Target, a putative restriction endonuclease domain-containing protein from a candidate division KSB1 bacterium (possibly just one domain): MAPDLAIEILSPSASFDKVMEKVEEYLPAGVKIVWLIISSTREVLACKPEGKHSVRDVLTAPELLPGFALPVQDIFAGVEAAPVSQ

Starting binder, a nanobody: EVQLVESGGGLVQPGGSLRLSCAASDYISSFLYMGWYRQAPGKGREFVAAIYSSGSTRYADSVKGRFTISRDNSKNTVYLQMNSLRAEDTAVYYCAALRLEDFTRVYWGQGTQVTVSS

Predicted starting complex, target first:
């Protein structure tokens, strides 16, 4: 069973092309939204069947979690606490 | 794999109180977001309350002032204190969590029933 939401992290060492291949596999499999966390630009790419949208302020997911709102800065506060980013 | 287990549901009279618990199989300090949702029969899933890794909280307008979300990191548990319960609060309550570190998906519990009736 495909999840409603998938989260992928683009670390500095990861291949963008390989991560995007995974994203393009998720959506046809029935995943409603994929969040690609891009640490280098401090943004999230919200990927849906109808398109992709870059988010820098507040993530929402009305298709899955009505009323959900996650400040993007909260995501990266946890990432910046990591000792090494490779 | 992270597991979430809800508990504390039950039958209660209007005006009563319940405290729901969501125990996680891993440290809750590693989650960006833990929240409560509810679903009444024949209706969509509705946001109730959330607590973020920062400690910030959010509430649906329908429960603000009556419900309080909190967490206890030493017990890996998130709580929903529900006061002044009303018939319209009747639903299955679900715990949800988001975790960044293992790029895993939204975790959901199996739900706990809350019934408010006189």

The site is largely hydrophobic, spanning the target's strand residues L5 to I9, W35 and I37, loop residues P3 and L64 to L70, and helical I75. Nanobody numbering is sequential rather than Kabat or IMGT. Every structure and binding effect here comes from computation, with none measured. Each variant is built on the current lead, initially the starting binder, and compared with it.

What do L32→R and Y33→D do in CDR1? They are predicted to diminish binding, and the complex cannot be modelled reliably. In the lead, L32 rests on target I75 and Y33 on target F68, hydrophobic partners that probably offer little to a charge.

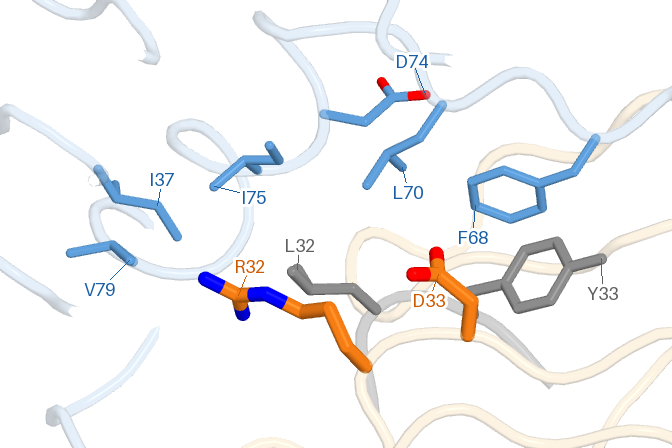
L32→R and Y33→D near target F68, L70 and I75, with old side chains gray, new ones orange and target residues blue. In every panel, a dashed line is a polar contact in that particular model; the text follows the consensus of the predictions, so the two can differ.

How about L32→P with Y33→R? Predicted binding is reduced, again without a dependable structure. Proline restricts the backbone and arginine puts a charge where an aromatic ring meets target F68, so either could be responsible.

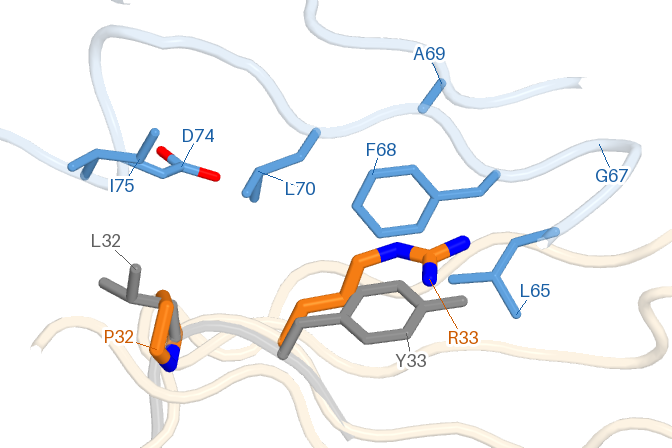
L32→P and Y33→R laid onto the earlier design's pose, near target F68, L70 and I75.

What follows from L32→T in CDR1 with V106→I in CDR3? Predicted binding is essentially unchanged, so the lead stays. Position 32 moves from target I75 to L70, and position 106 from target L5 to L65. Each trades one hydrophobic partner for another, perhaps an even exchange.

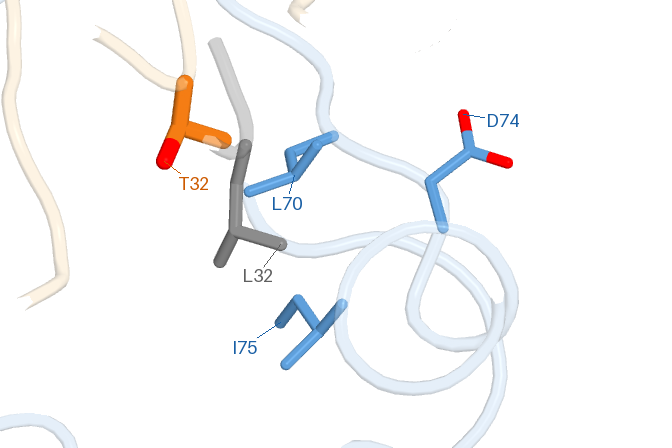
L32→T beside target L70, D74 and I75.

And R58→K in CDR2 with R105→N in CDR3? Predicted affinity holds about level, and neither is kept. K58 only grazes target A69, where arginine sits snugly, while N105 preserves the contact with target P3. Binder D102 comes near the like-charged target E8, and binder Y52 leaves target P71. Neither arginine appears essential.

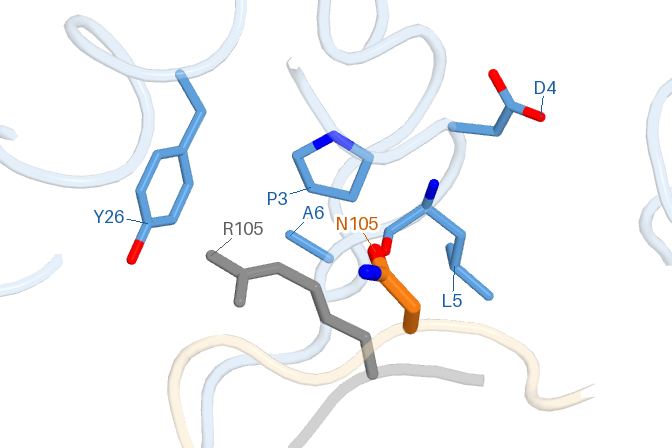
R105→N near target P3, L5 and Y26.

How does CDR3 respond to R105→S with V106→I? Computed binding goes up, and this variant becomes the lead. Position 105 leaves target P3 to lie against L5 and I7, while I106 keeps target L5 and adds L64 and L65. Framework Y37 gains a hydrogen bond to the target's P66 backbone, though binder Y52 loses P71. A small serine may let the loop settle while isoleucine fills the leucine patch, but neither mutation is tested alone.

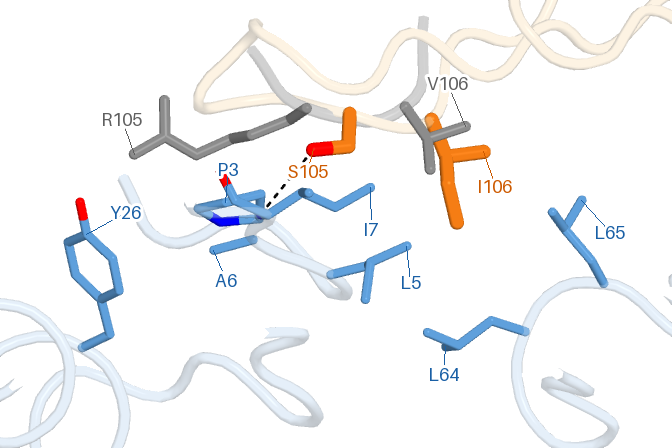
R105→S and V106→I with target P3, L5, I7, L64 and L65.

What happens with Y52→L in CDR2 and I106→Y in CDR3? Predicted affinity decreases, and the binder's placement becomes uncertain. The lead's Y52 covers target F68, A69 and L70 and hydrogen-bonds to the A69 backbone, which a leucine side chain cannot do. Tyrosine at 106 may also be too bulky for the leucine patch.

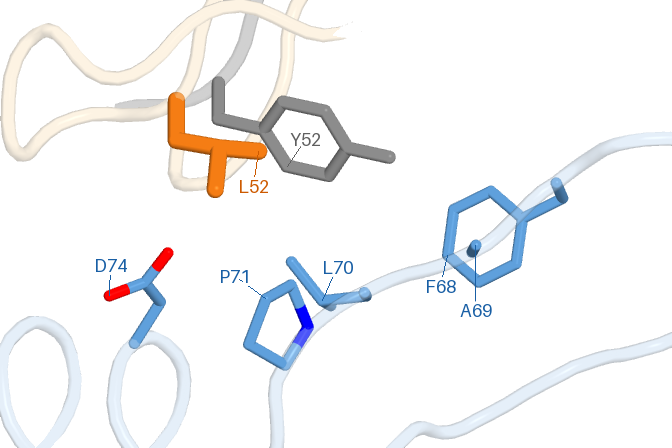
Y52→L near target F68, A69 and L70.

What comes of R58→D in CDR2 with F103→G in CDR3? The pair is predicted to boost binding and is carried forward. Position 58 is marginal before and after, with D58 just brushing target G67. Position 103 gives up ring contacts with target P3, A6 and Y26 for a backbone-to-backbone hydrogen bond with I7. Binder D102 bonds to the target's I9 backbone, despite nearing E8, and binder L100 reaches target I75. Glycine plausibly lets CDR3 approach the strand, though the two mutations cannot be separated.

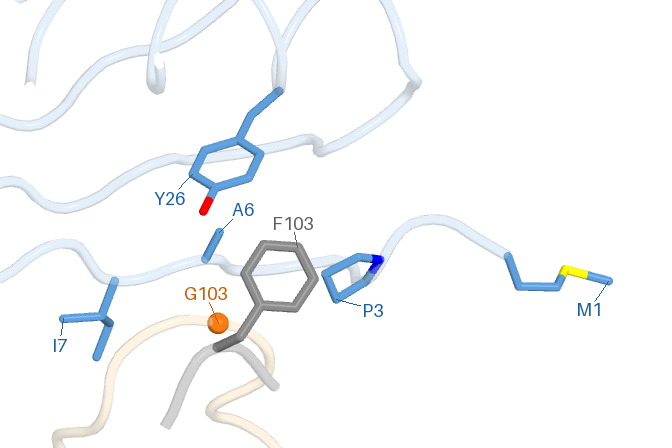
F103→G with target P3, A6, I7 and Y26.

Where do Y33→W in CDR1 and L100→E in CDR3 take the design? Computed binding goes down. W33 keeps target F68 but loses L65, and position 100 moves from target I75 to I9. Binder Y52 also loses F68, while binder L32 and L98 pick up target I75 and I7. A carboxylate among isoleucines is likely costly, but the larger ring may contribute too.

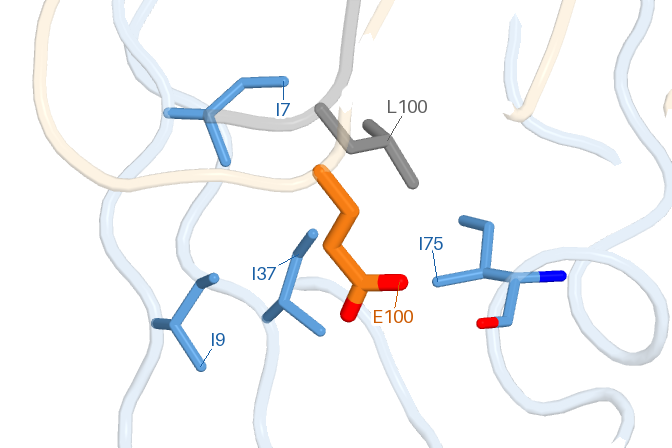
L100→E among target I7, I9, I37 and I75.

What about D58→N in CDR2 with L100→H in CDR3? Predicted binding is reduced. N58 loses its faint touch on target G67, H100 exchanges target I75 for I9, and the binder shifts. Binder D102 gains a salt bridge to target K22 and binder L98 meets target I7, but the hydrogen bonds from D102 and G103 to the target strand disappear. The new contacts apparently do not make up for them.

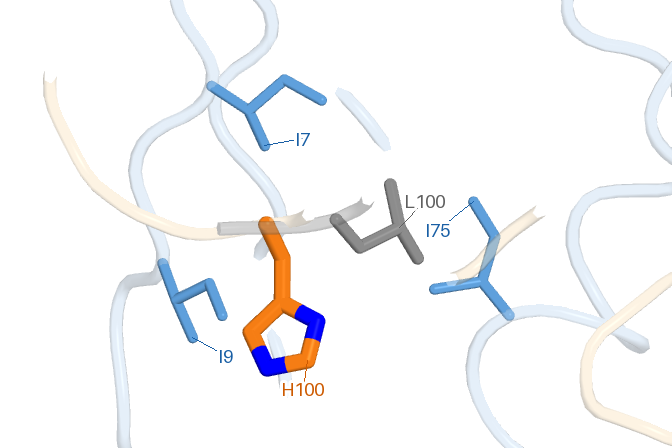
L100→H near target I7, I9 and I75.

Does S53→R in CDR2 make a difference? Predicted affinity hardly moves, and serine stays. It has no lasting target contact, and arginine merely skims target D74, I75 and G78. An opposite charge nearby seems to add little without a settled interaction.

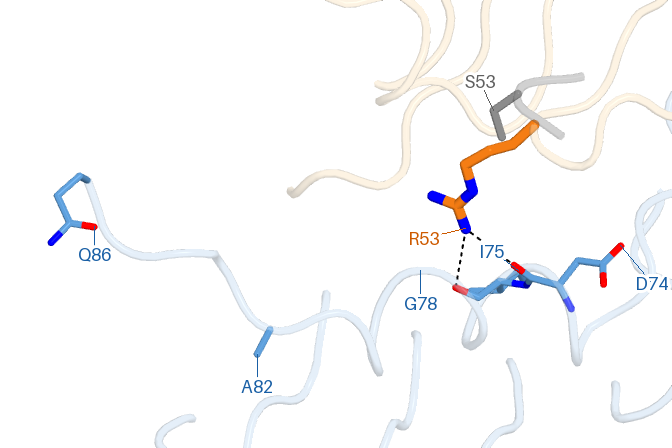
S53→R near target D74, I75 and G78.

What is the effect of D102→S in CDR3? Predicted binding is about the same, so aspartate remains. Serine removes the like-charge pairing with target E8 but loses the hydrogen bond to the I9 backbone, leaving only light contact with target I7 to I9. The two effects may cancel.

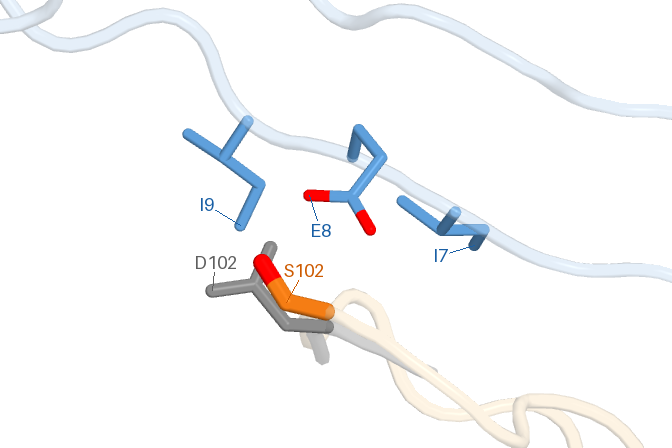
D102→S beside target I7, E8 and I9.

How do Y33→T in CDR1 and S54→P in CDR2 fare? Predicted affinity decreases. T33 retains target F68 but not L65, while position 54, previously free, meets target D74 and A77. The binder shifts, gaining contacts that include a hydrogen bond from its S56 to target D74. However, its Y52 slips off target A69, L100 leaves I75, and D102 loses its bond to I9. These losses seem to outweigh the gains.

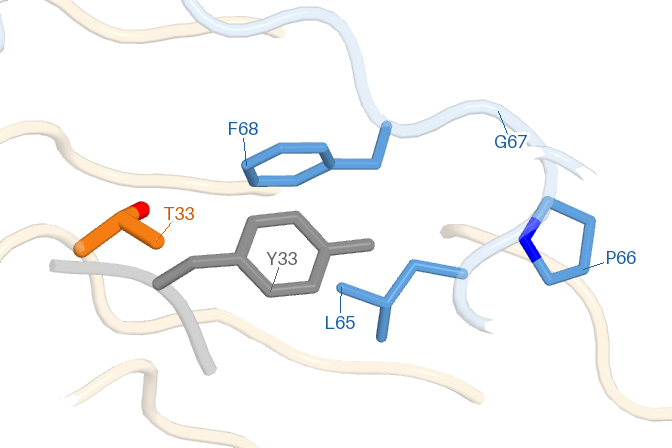
Y33→T near target L65, P66, G67 and F68.

What does I106→R do in CDR3? Computed binding goes down sharply, and no trustworthy complex emerges. Isoleucine nestles among target L5, L64 and L65, where a long, charged side chain would probably be buried without a partner. This single mutation marks 106 as a sensitive position.

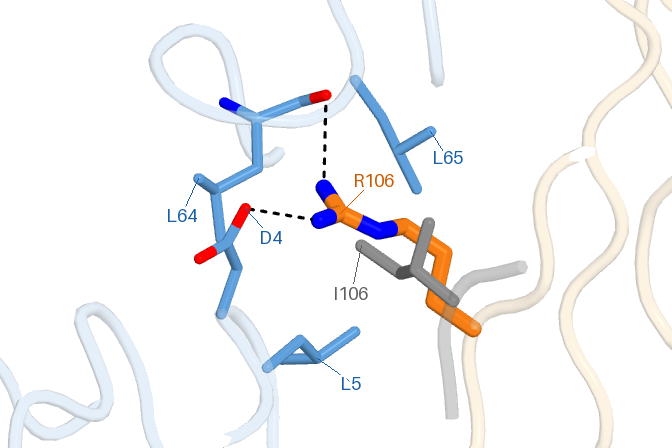
I106→R near target L5, L64 and L65.

And G55→P in CDR2? Predicted binding is virtually unchanged, and glycine is retained. Neither residue makes lasting contact with the target, so this spot appears to tolerate a stiffer backbone without benefiting from it.

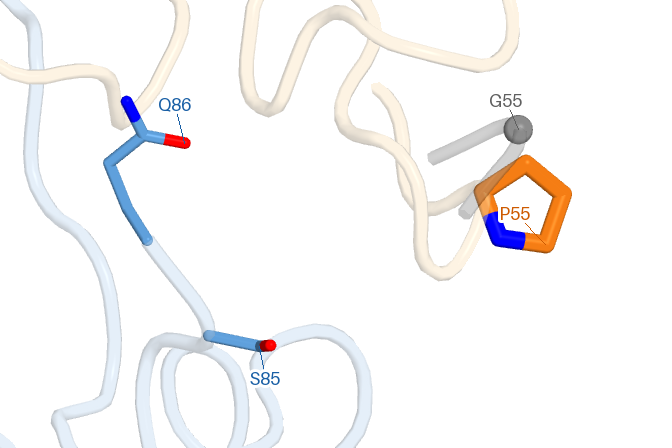
G55→P with target S85 and Q86.

What results from D102→T in CDR3? Predicted affinity stays much as it is, as does the lead. Like serine, threonine only brushes target I7 to I9, shedding both the charge conflict with E8 and the bond to I9. Its extra methyl brings no evident advantage.

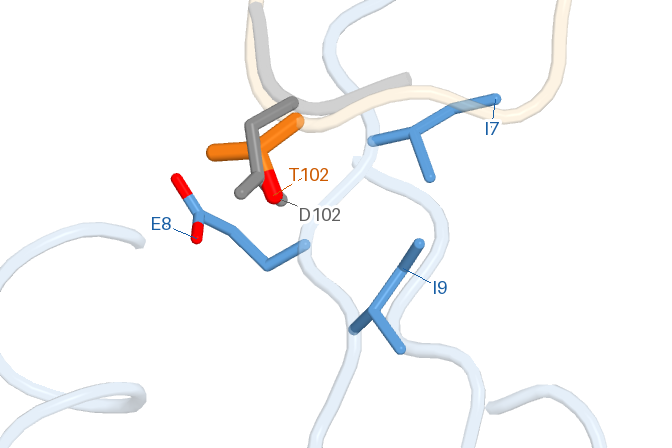
D102→T beside target I7, E8 and I9.

How does T104→G play out in CDR3? Predicted binding is greatly improved, making this the new lead. Threonine only grazes target P3 and L5, whereas glycine forms a backbone-to-backbone hydrogen bond with target I7. Binder L32, L100 and D102 gain contacts with target F68, W35 and I9 respectively, while binder Y52 loses L70 and S105 loses I7. Removing the branched side chain probably lets the loop fit more closely along the strand.

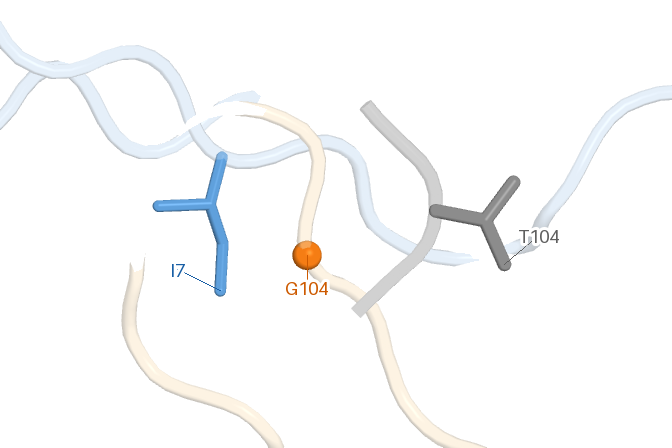
T104→G at target I7, with the old binder laid onto the new pose.

What happens with S105→T in CDR3? It is predicted to diminish binding. The lead's S105 hydrogen-bonds to the target's L5 backbone, but T105 has no stable contact. Binder L32 and L100 lose target F68 and W35, although Y52 regains L70 and D102 moves away from E8. The added methyl may unsettle this particular loop conformation.

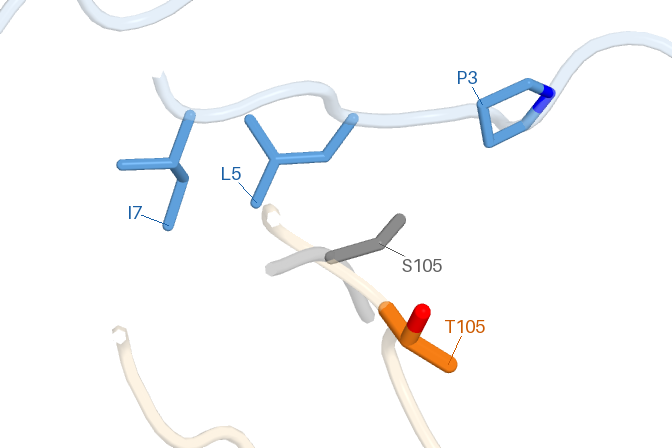
S105→T near target P3, L5 and I7.

What if G104→S accompanies S105→T? Predicted binding is roughly unchanged from the lead, which stays in place. S104 keeps the backbone bond with target I7, and T105 now bonds to the target's L5 backbone. Serine at 104 thus seems to offset the cost of threonine at 105, though the contacts do not reveal how.

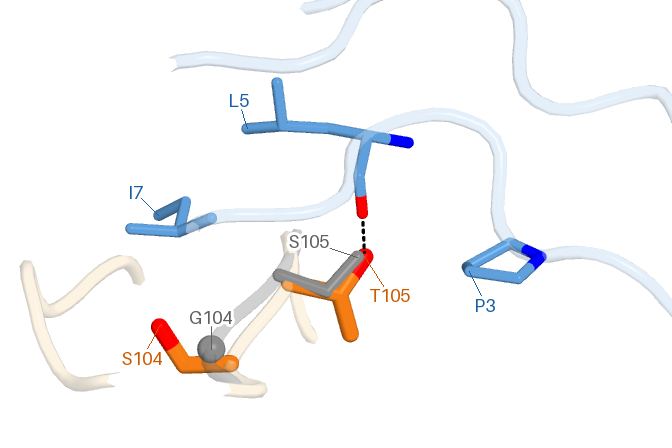
G104→S and S105→T beside target P3, L5 and I7.

What do L100→W and E101→I do in CDR3? Predicted affinity decreases steeply. W100 keeps target W35 and I75 and adds I7 and I37, but position 101 loses its light touch on target I7 and I9. Binder D102 loses both its hydrogen bond and its packing with I9, along with its proximity to E8. The large ring may pry the loop from the strand, although I101 could share the blame.

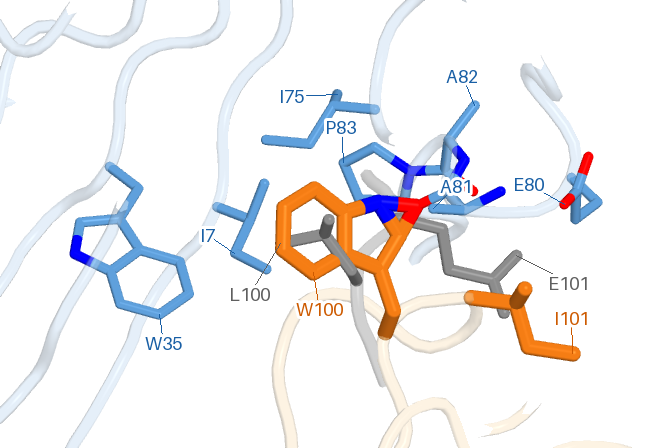
L100→W and E101→I with target I7, W35 and I75.

The best design overall carries R58→D, F103→G, T104→G, R105→S and V106→I. Its predicted binding is greatly improved over the start, and its modelled interface is moderately confident.

Final binder: EVQLVESGGGLVQPGGSLRLSCAASDYISSFLYMGWYRQAPGKGREFVAAIYSSGSTDYADSVKGRFTISRDNSKNTVYLQMNSLRAEDTAVYYCAALRLEDGGSIYWGQGTQVTVSS

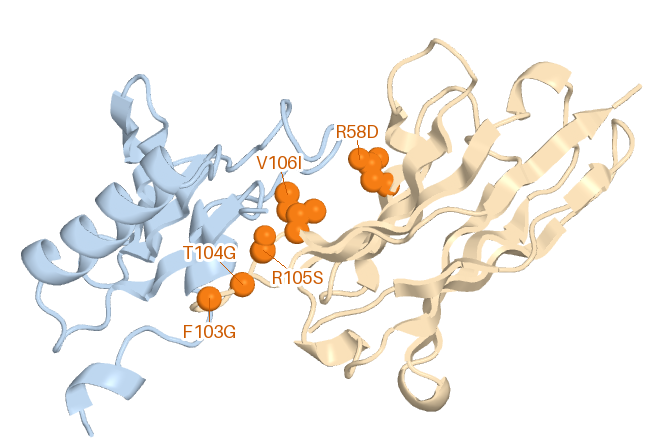
The whole final complex, with the target pale blue, the binder pale orange and side chains that differ from the start as orange spheres.

The predictions favor a binder whose CDR3 lies close along the target's L5 to I9 strand, hydrogen-bonding to its backbone. That calls for small residues: glycine at 103 and 104 and serine at 105, with serine at 104 and threonine at 105 tolerated as a pair. Position 102 accepts aspartate, serine or threonine.

Around that strand, they favor well-fitted hydrophobic side chains: binder I106 among target L5, L64 and L65, L100 against W35 and I75, and L32, Y33 and Y52 around F68, with Y52 also bonding to the A69 backbone. Binder Y37, F47, L98 and W108, never varied, complete the cover of the target's L65 to F68 loop. Binder positions 53, 55 and 58 appear peripheral.

Avoid arginine at 106 above all, and threonine at 104 or, beside G104, at 105. Be wary of charged, polar or bulky replacements at 100 and of replacing Y33 or Y52, although that evidence comes from paired mutations. In these models, extra contacts tend not to pay when they cost the hydrogen bonds to the target's strand.